Researcher: A tyrosine sits amid the cysteines of a loop in our target, a 2Fe-2S iron-sulfur cluster binding domain-containing protein from Cyanophyceae.

The target sequence is: MKTYQIELLNRSQQVITVAEDQFILDGAEAVGLRLPVGCRYGACVTCAARLIVGEVAQPQAVALKPAQVALGYVLLCVAYPRADCQFEVGLESQKDLYVNPFKGSAGHLSSRIGASDGDSK

The starting antibody Fv is: VH: DVQLVESGGGLVQPGGSRKLSCAASGFTFSDYIMHWVRQAPEMGLEWVAYIMQDGYGKYYGDTVKGRFTISRDNPKNTLFLQMTSLRSEDTAMYYCARLNVLEDDIIPALDYWGQGTSVTVSS VL: NIMLTQSPSSLAVSAGERVTMSCKSTQSLFASNFGKHFLAWYQQKPGQSPKLLIYWGSTRYSGVPDRFTGSGSGTDFTLTINSVQPEDLAVYYCHQPSQGTTFGGGTKLEIK

Computed backbone of the complex, before any changes:
């Protein structure tokens, strides 16, 4: 059974060992960590944490929007590790989770104002 | 048609064991979270356990934790509940039910229930 | 653990009357990513298994008559039957699938 090292950057860099077929939240709870939890089946975002390094599989994470996944959010309650990972965990990691994707107030017009094709190369 | 058919109930002595089955058809069984819910005679509904789609996440109500084990066989479309150390308060109708969390049709509720199988724990 | 308290435990009404029943949770059931509440209602007629009526707090399940209305928010929820029919004789249960999974104690509806 393959296992991975999961580092919790904002919990004194504690490292836990989680198997490839074990949810990361269950692994954390097994060592006495108390992290946010709600439904446990991927239909809420209460167990969200921010993946900084690594890889997970979370096919049951139906409550996450694509933009939230792009910001690195992972639902620990339904996430399997697929590499050694580093996370920011807890409610403090969720500050960008609820940000509405608004676009400033009504753009009146214009056009290439700053926001046009930024110049990323 | 969606169908859930429980079986394996019956009369059992205190301290005994019993394994319940739930045969599923009419839907992709492996896409659904499955639950066991019980109802003692003339009482309300009590959640017993649920199991995640892939069979690894398993969660239990406090009154059965340590005594009951939920499992599933996805190739055979079958859900199980292994009960041990049975007590008189485990006497109930046992229902299996599915919870729908499909990405494009989330119904966070038990949208289909079987007819139940009766377990009576009596000396 | 989120507890659900239903009231009243039973009531009796005449056909055609409006009925309301309450379900209160010890914690908010709001699902911010969906803008809805994790609260469902079931109907269990005598001798039958439960049937889903309402999910997401106020969404009627397919085939449920529109006389059944779910409402409420946060911790306080109501099931309303606008014009009770004889076939509505049942026990009604609320259910939260958000933290763990729990049922209310039920409200028994009788038709005079």
């Amino acid at each position: 059974m393959k296992t991975y090292q999961i580092e919790l950057l904002n919990r004194s860099q504690q490292v836990i060992t989680v198997a490839e077929d074990q949810f990361i939240l269950d692994g954390a709870e097994a060592v006495g960590l108390r992290l946010p939890v709600g439904c446990r089946y991927g239909a809420c975002v209460t167990c969200a944490a921010r993946l900084i390094v690594g890889e997970v599989a979370q096919p049951q994470a139906v409550a996450l929007k694509p933009a939230q996944v792009a910001l690195g959010y992972v639902l620990l309650c339904v996430a399997y590790p697929r590499a050694d990972c580093q996370f920011e965990v807890g409610l403090e990691s969720q500050k960008d989770l609820y940000v509405n994707p608004f676009k400033g107030s009504a753009g009146h017009l214009s056009s290439r104002i700053g926001a046009s094709d930024g110049d990323s190369k | 048609d969606v169908q859930l058919v429980e079986s394996g109930g019956g009369l059992v002595q205190p301290g005994g064991s019993r394994k319940l089955s739930c045969a599923a058809s009419g839907f992709t069984f492996s896409d659904y979270i499955m639950h066991w819910v019980r109802q003692a005679p003339e009482m309300g509904l009590e959640w017993v356990a649920y199991i995640m789609q892939d069979g690894y996440g398993k969660y239990y109500g406090d009154t059965v934790k340590g005594r009951f084990t939920i499992s599933r066989d996805n190739p055979k479309n079958t859900l199980f509940l292994q009960m041990t150390s049975l007590r008189s308060e485990d006497t109930a109708m046992y229902y299996c039910a599915r919870l729908n969390v499909l990405e494009d049709d989330i119904i966070p509720a038990l949208d289909y229930w079987g007819q139940g199988t009766s377990v009576t724990v009596s000396s | 653990n989120i507890m659900l308290t239903q009231s009243p435990s039973s009531l009796a009404v005449s056909a055609g009357e409006r009925v309301t029943m309450s379900c209160k949770s010890t914690q908010s059931l709001f699902a911010s990513n969906f803008g809805k509440h994790f609260l469902a209602w079931y109907q269990q007629k005598p001798g039958q298994s439960p049937k889903l009526l309402i999910y997401w707090g106020s969404t009627r399940y397919s085939g449920v008559p529109d006389r059944f209305t779910g409402s409420g928010s946060g911790t306080d929820f109501t099931l309303t039957i606008n014009s009770v029919q004889p076939e509505d004789l049942a026990v009604y249960y609320c259910h939260q699938p958000s933290q763990g999974t729990t049922f209310g104690g039920g409200t028994k509806l009788e038709i005079k």

Modeller: That tyrosine is Y41. Numbering is sequential along each chain; HC and LC mark the antibody's heavy and light chains, and unmarked residues are the target's. All structures and binding effects here are computed, presumably reasonable guesses rather than measurements.

Researcher: Does HC Y50F+Y59F weaken the interaction?

Modeller: Yes, it weakens the predicted interaction. HC Y50 hydrogen-bonds to the C39 backbone, and HC Y59 to D26. Phenylalanine lacks the necessary hydroxyl, a plausible cause, though this candidate cannot be placed reliably.

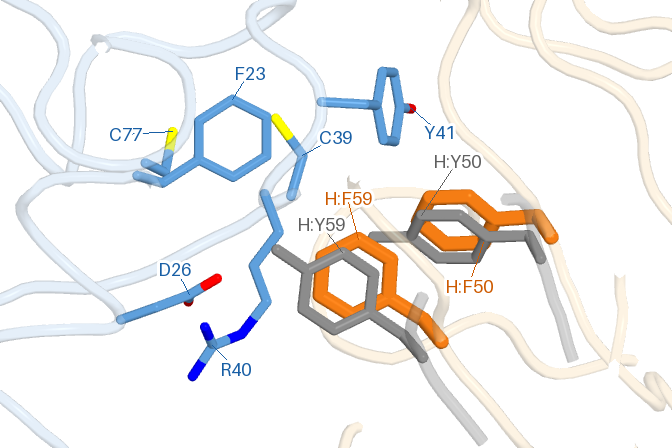
HC Y50F+Y59F near D26, C39, R40 and Y41, with old side chains gray, new ones orange and target residues blue. The close-ups each come from a single predicted structure, whose polar contacts are dashed; the text counts only contacts that most of the models share.

Researcher: What is the net effect of HC Y50L+Y56K?

Modeller: A predicted loss. The rings lying against Y41 and D21, respectively, are both removed. With no dependable structure, neither mutation can be singled out.

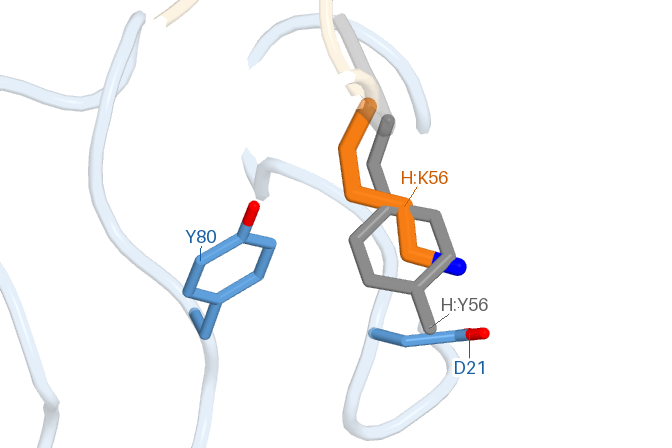
HC Y56K with target D21 and Y80.

Researcher: Does LC F34Y+P97I do anything to binding?

Modeller: Yes, it strengthens modelled binding, and this becomes the parent sequence. LC Y34 still rests on A63, while LC I97 trades proline's backbone hydrogen bond to Y41 for packing against it. HC D54 also settles against Y80. Nonpolar cover for Y41 may help, but the mutations arrive together.

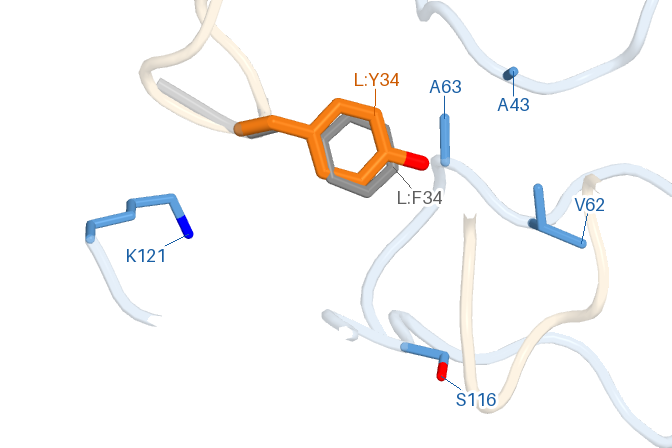
LC F34Y with target A43, V62 and A63.

Researcher: Is HC L99E a stronger or weaker binder than the parent sequence?

Modeller: Far weaker, by prediction, with no reliable placement. The leucine lies against Y41, and burying a carboxylate beside that ring is probably costly.

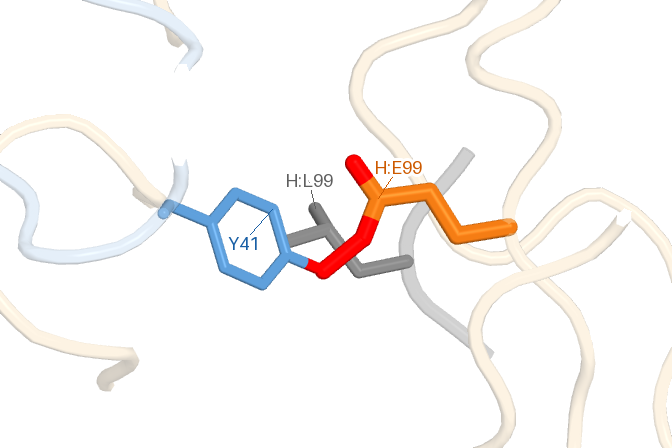
HC L99E with target Y41.

Researcher: Does LC N33Q make the binder stick better?

Modeller: No, predicted binding stays roughly where it was. The longer amide reaches C44 as well as V45, without evident benefit, so the parent sequence stands.

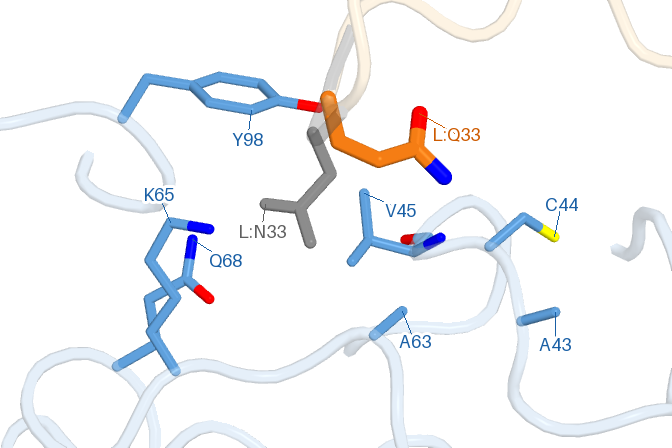
LC N33Q with target A43, C44 and V45.

Researcher: Does HC E103R weaken the interaction?

Modeller: No, the modelled interaction tightens, and the mutation is kept. Arginine preserves glutamate's contact with V62 and adds a hydrogen bond to the P59 backbone. Its reach and ability to donate to a carbonyl probably suit this loop.

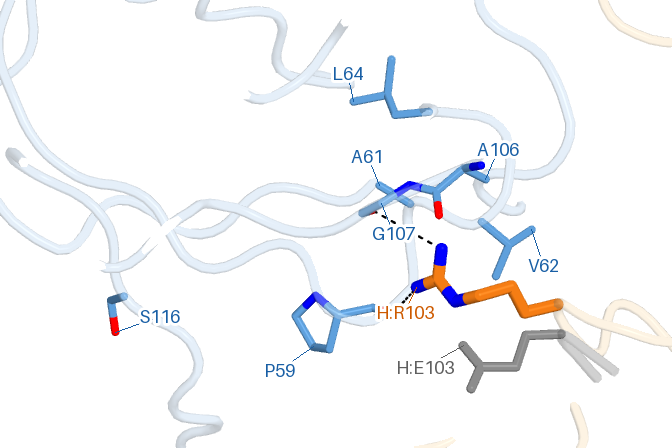
HC E103R with target P59, A61 and V62.

Researcher: What is the net effect of HC Y50M + LC Q99T?

Modeller: A computed loss. Methionine still meets Y41, and LC position 99 only grazes V37 and G38 either way. Packing even increases elsewhere, so the contacts do not explain this result.

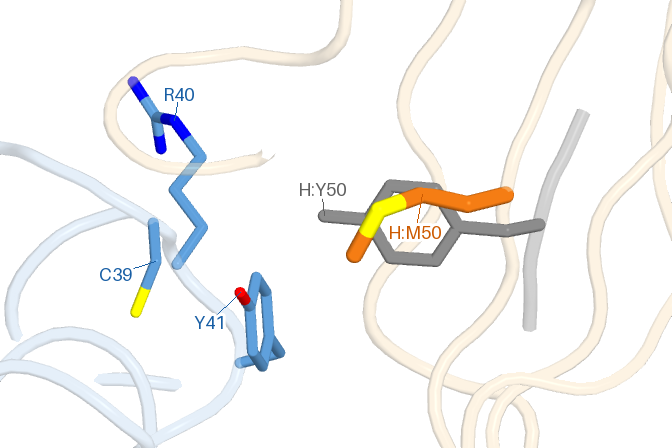
HC Y50M with target C39, R40 and Y41.

Researcher: Does HC I33W+R103M affect binding at all?

Modeller: Yes, predicted binding weakens greatly, leaving the pose uncertain. Tryptophan may crowd Y41 where isoleucine fits, and methionine cannot supply arginine's hydrogen bond to P59.

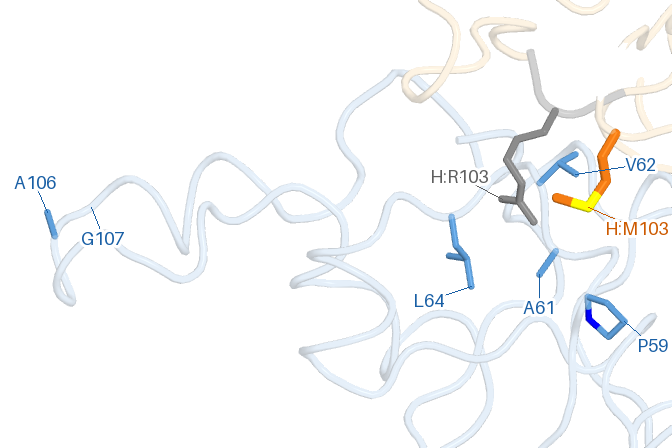
HC R103M with target P59, V62 and L64.

Researcher: Is HC R103M + LC Y34L+Q99I stronger or weaker than the parent sequence?

Modeller: Much weaker in the prediction, and without a trustworthy structure. It gives up the donor to P59, the ring on A63 and a polar side chain near G38. Any of these could matter.

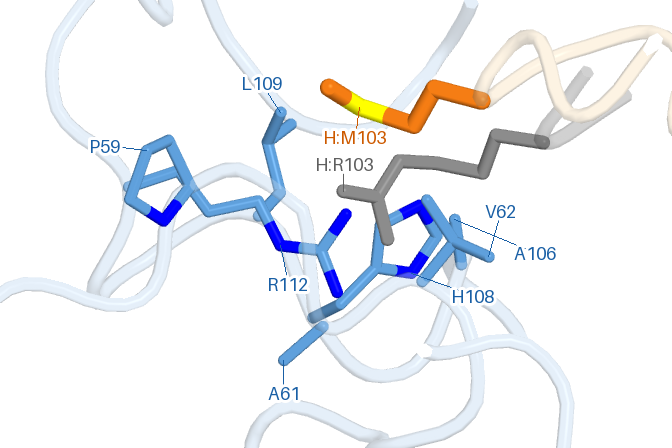
HC R103M with target P59, A61 and V62.

Researcher: Does HC I33Y+G55L improve binding?

Modeller: No, expected binding is far worse, and no clear pose emerges. Again a bulky ring replaces the isoleucine against Y41. HC G55 makes no consistent target contact, but leucine might strain a turn that relies on glycine's flexibility.

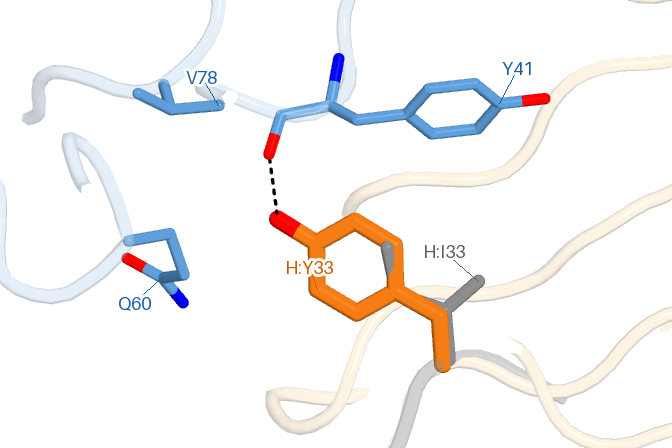
HC I33Y with target Y41, Q60 and V78.

Researcher: Does HC Y50F+Y59D + LC T101E weaken the interaction?

Modeller: Yes, severely, as modelled. HC Y50 lies against Y41, LC T101 brushes it, and HC Y59 bonds to D26. The new arrangement is uncertain, but aspartate could repel D26, and glutamate would bring charge near Y41.

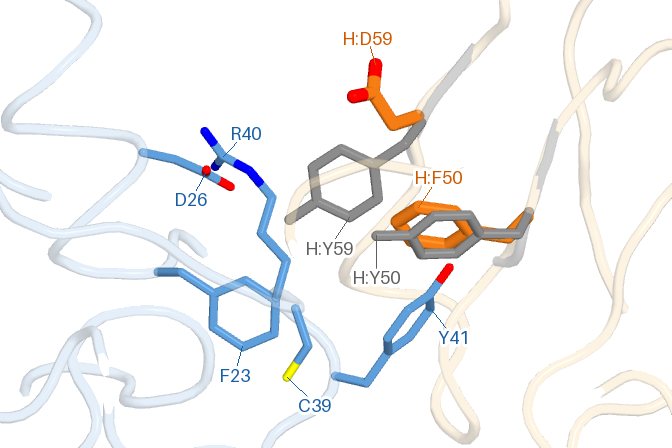
HC Y50F+Y59D laid onto the earlier design's pose, with target D26, R40 and Y41.

Researcher: What is the net effect of HC R103Y + LC Y34V+G100E?

Modeller: A large predicted loss. HC Y103 keeps the V62 contact but bonds to the backbone of G107 instead of P59. LC V34 loses A63, LC E100 loses glycine's light touch on the Y41 loop, and HC Y50 comes off Y41. Packing gained elsewhere apparently cannot compensate.

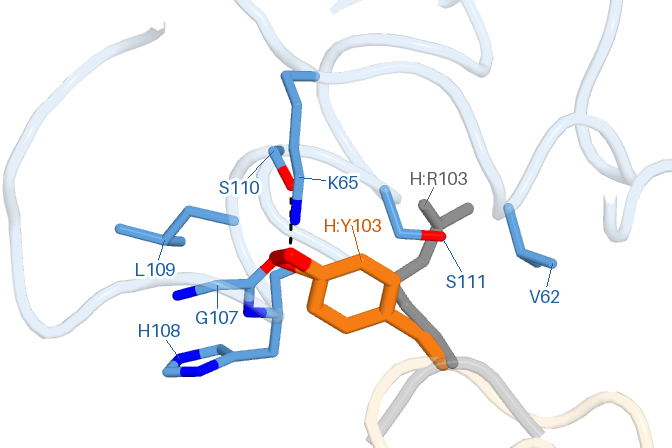
HC R103Y with target V62 and G107.

Researcher: Does HC V101I do anything to binding?

Modeller: Yes, it strengthens computed binding and joins the parent sequence. Valine only skims A43 and V62, whereas isoleucine reaches Y41. The extra carbon plausibly fills a small nonpolar gap.

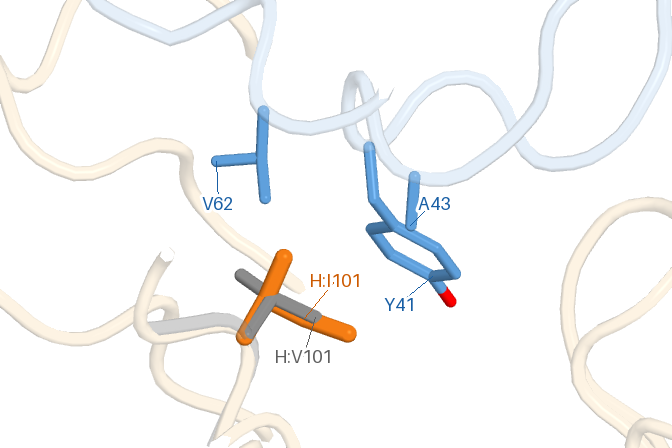
HC V101I with target Y41, A43 and V62.

Researcher: Is LC N33Q+S98T stronger or weaker than that parent sequence?

Modeller: Stronger, by prediction, and both carry forward. LC Q33 keeps V45, adds C44 and hydrogen-bonds to the A43 backbone, as LC Y34 now does too. LC T98 retains serine's backbone-to-backbone bond with C39. Since LC N33Q alone is neutral in an earlier parent sequence, the gain may depend on threonine or the intervening mutations.

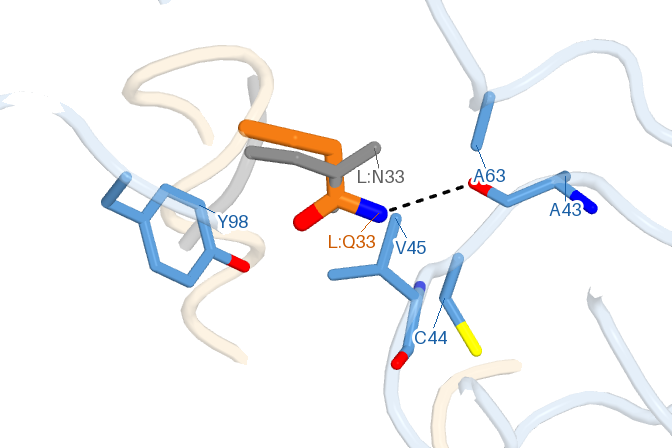
LC N33Q with target A43, C44 and V45.

Researcher: Does HC Y59F+L99M make the binder stick better?

Modeller: No, modelled binding is far worse. HC F59 lies against F23 and R40 but loses the hydrogen bond to D26, while HC M99, like leucine, touches Y41. The missing hydroxyl is the visible suspect, though methionine may also fit less well.

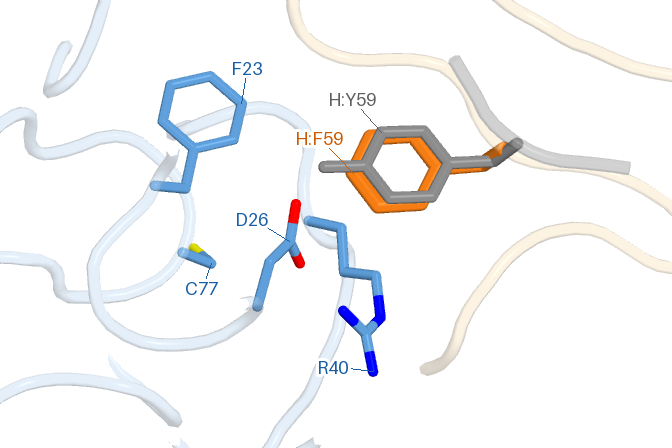
HC Y59F with target F23, D26 and R40.

Researcher: Does HC Q53K + LC T59N+Y61F weaken the interaction?

Modeller: No, the predicted interaction tightens, and all are kept. HC Q53 scarcely reaches Q60, whereas HC K53 rests against it and bonds to it through its own backbone. Neither LC position contacts the target consistently, before or after, which points to the lysine without isolating it.

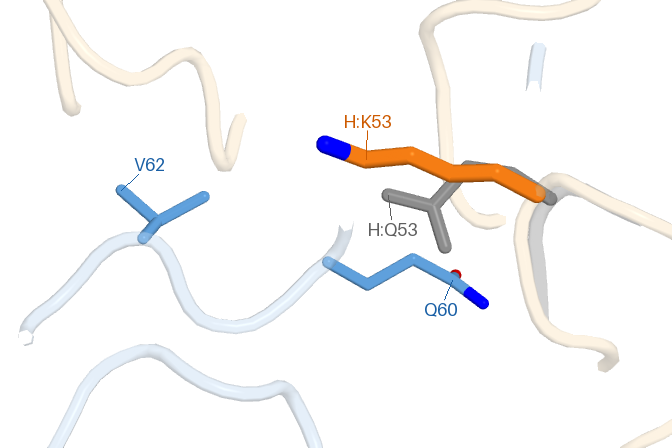
HC Q53K with target Q60 and V62.

Researcher: Which design is best overall?

Modeller: The one carrying HC Q53K+V101I+E103R and LC N33Q+F34Y+T59N+Y61F+P97I+S98T. It is predicted to bind far better than the start, with a confidently modelled interface.

Its sequence is: VH: DVQLVESGGGLVQPGGSRKLSCAASGFTFSDYIMHWVRQAPEMGLEWVAYIMKDGYGKYYGDTVKGRFTISRDNPKNTLFLQMTSLRSEDTAMYYCARLNILRDDIIPALDYWGQGTSVTVSS VL: NIMLTQSPSSLAVSAGERVTMSCKSTQSLFASQYGKHFLAWYQQKPGQSPKLLIYWGSNRFSGVPDRFTGSGSGTDFTLTINSVQPEDLAVYYCHQITQGTTFGGGTKLEIK

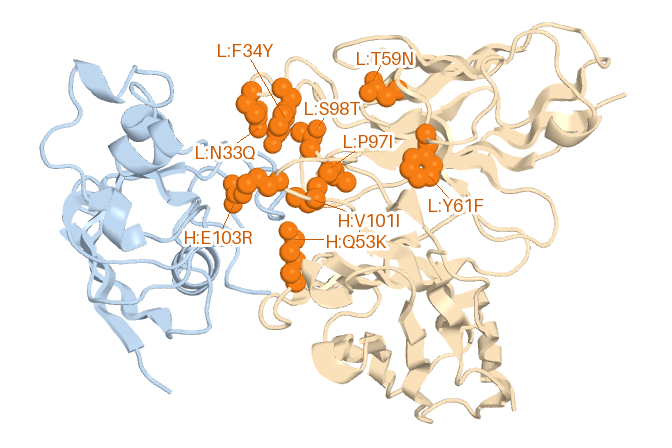
The whole final complex, target pale blue and binder pale orange, with side chains that differ from the start as orange spheres.

Researcher: What does this target want from a binder?

Modeller: The predictions favor a snug, largely nonpolar enclosure for Y41, formed by HC I33, H35, Y50, M52 and L99 with LC I97. Nearby, they favor aliphatic side chains: in the final complex, HC I101 lies against A43 and V62 rather than Y41, and HC I106 also covers V62.

Around that core, they favor hydrogen bonds: a tyrosine hydroxyl at HC 59 for D26, HC K53 and HC D54 for Q60, and the latter for Y80 too. Exposed target backbone offers further partners. HC R103 supplies a long donor, ultimately to A61; the amide of LC Q33 and the phenol of LC Y34 suit A43; and the backbones of LC T98 and LC G100 engage C39 and Y41.

They disfavor acid at HC 99. Less certainly, because those mutations come in combinations, they also disfavor large rings at HC 33, aliphatic residues at LC 34, and replacing HC Y50, HC Y59 or HC R103.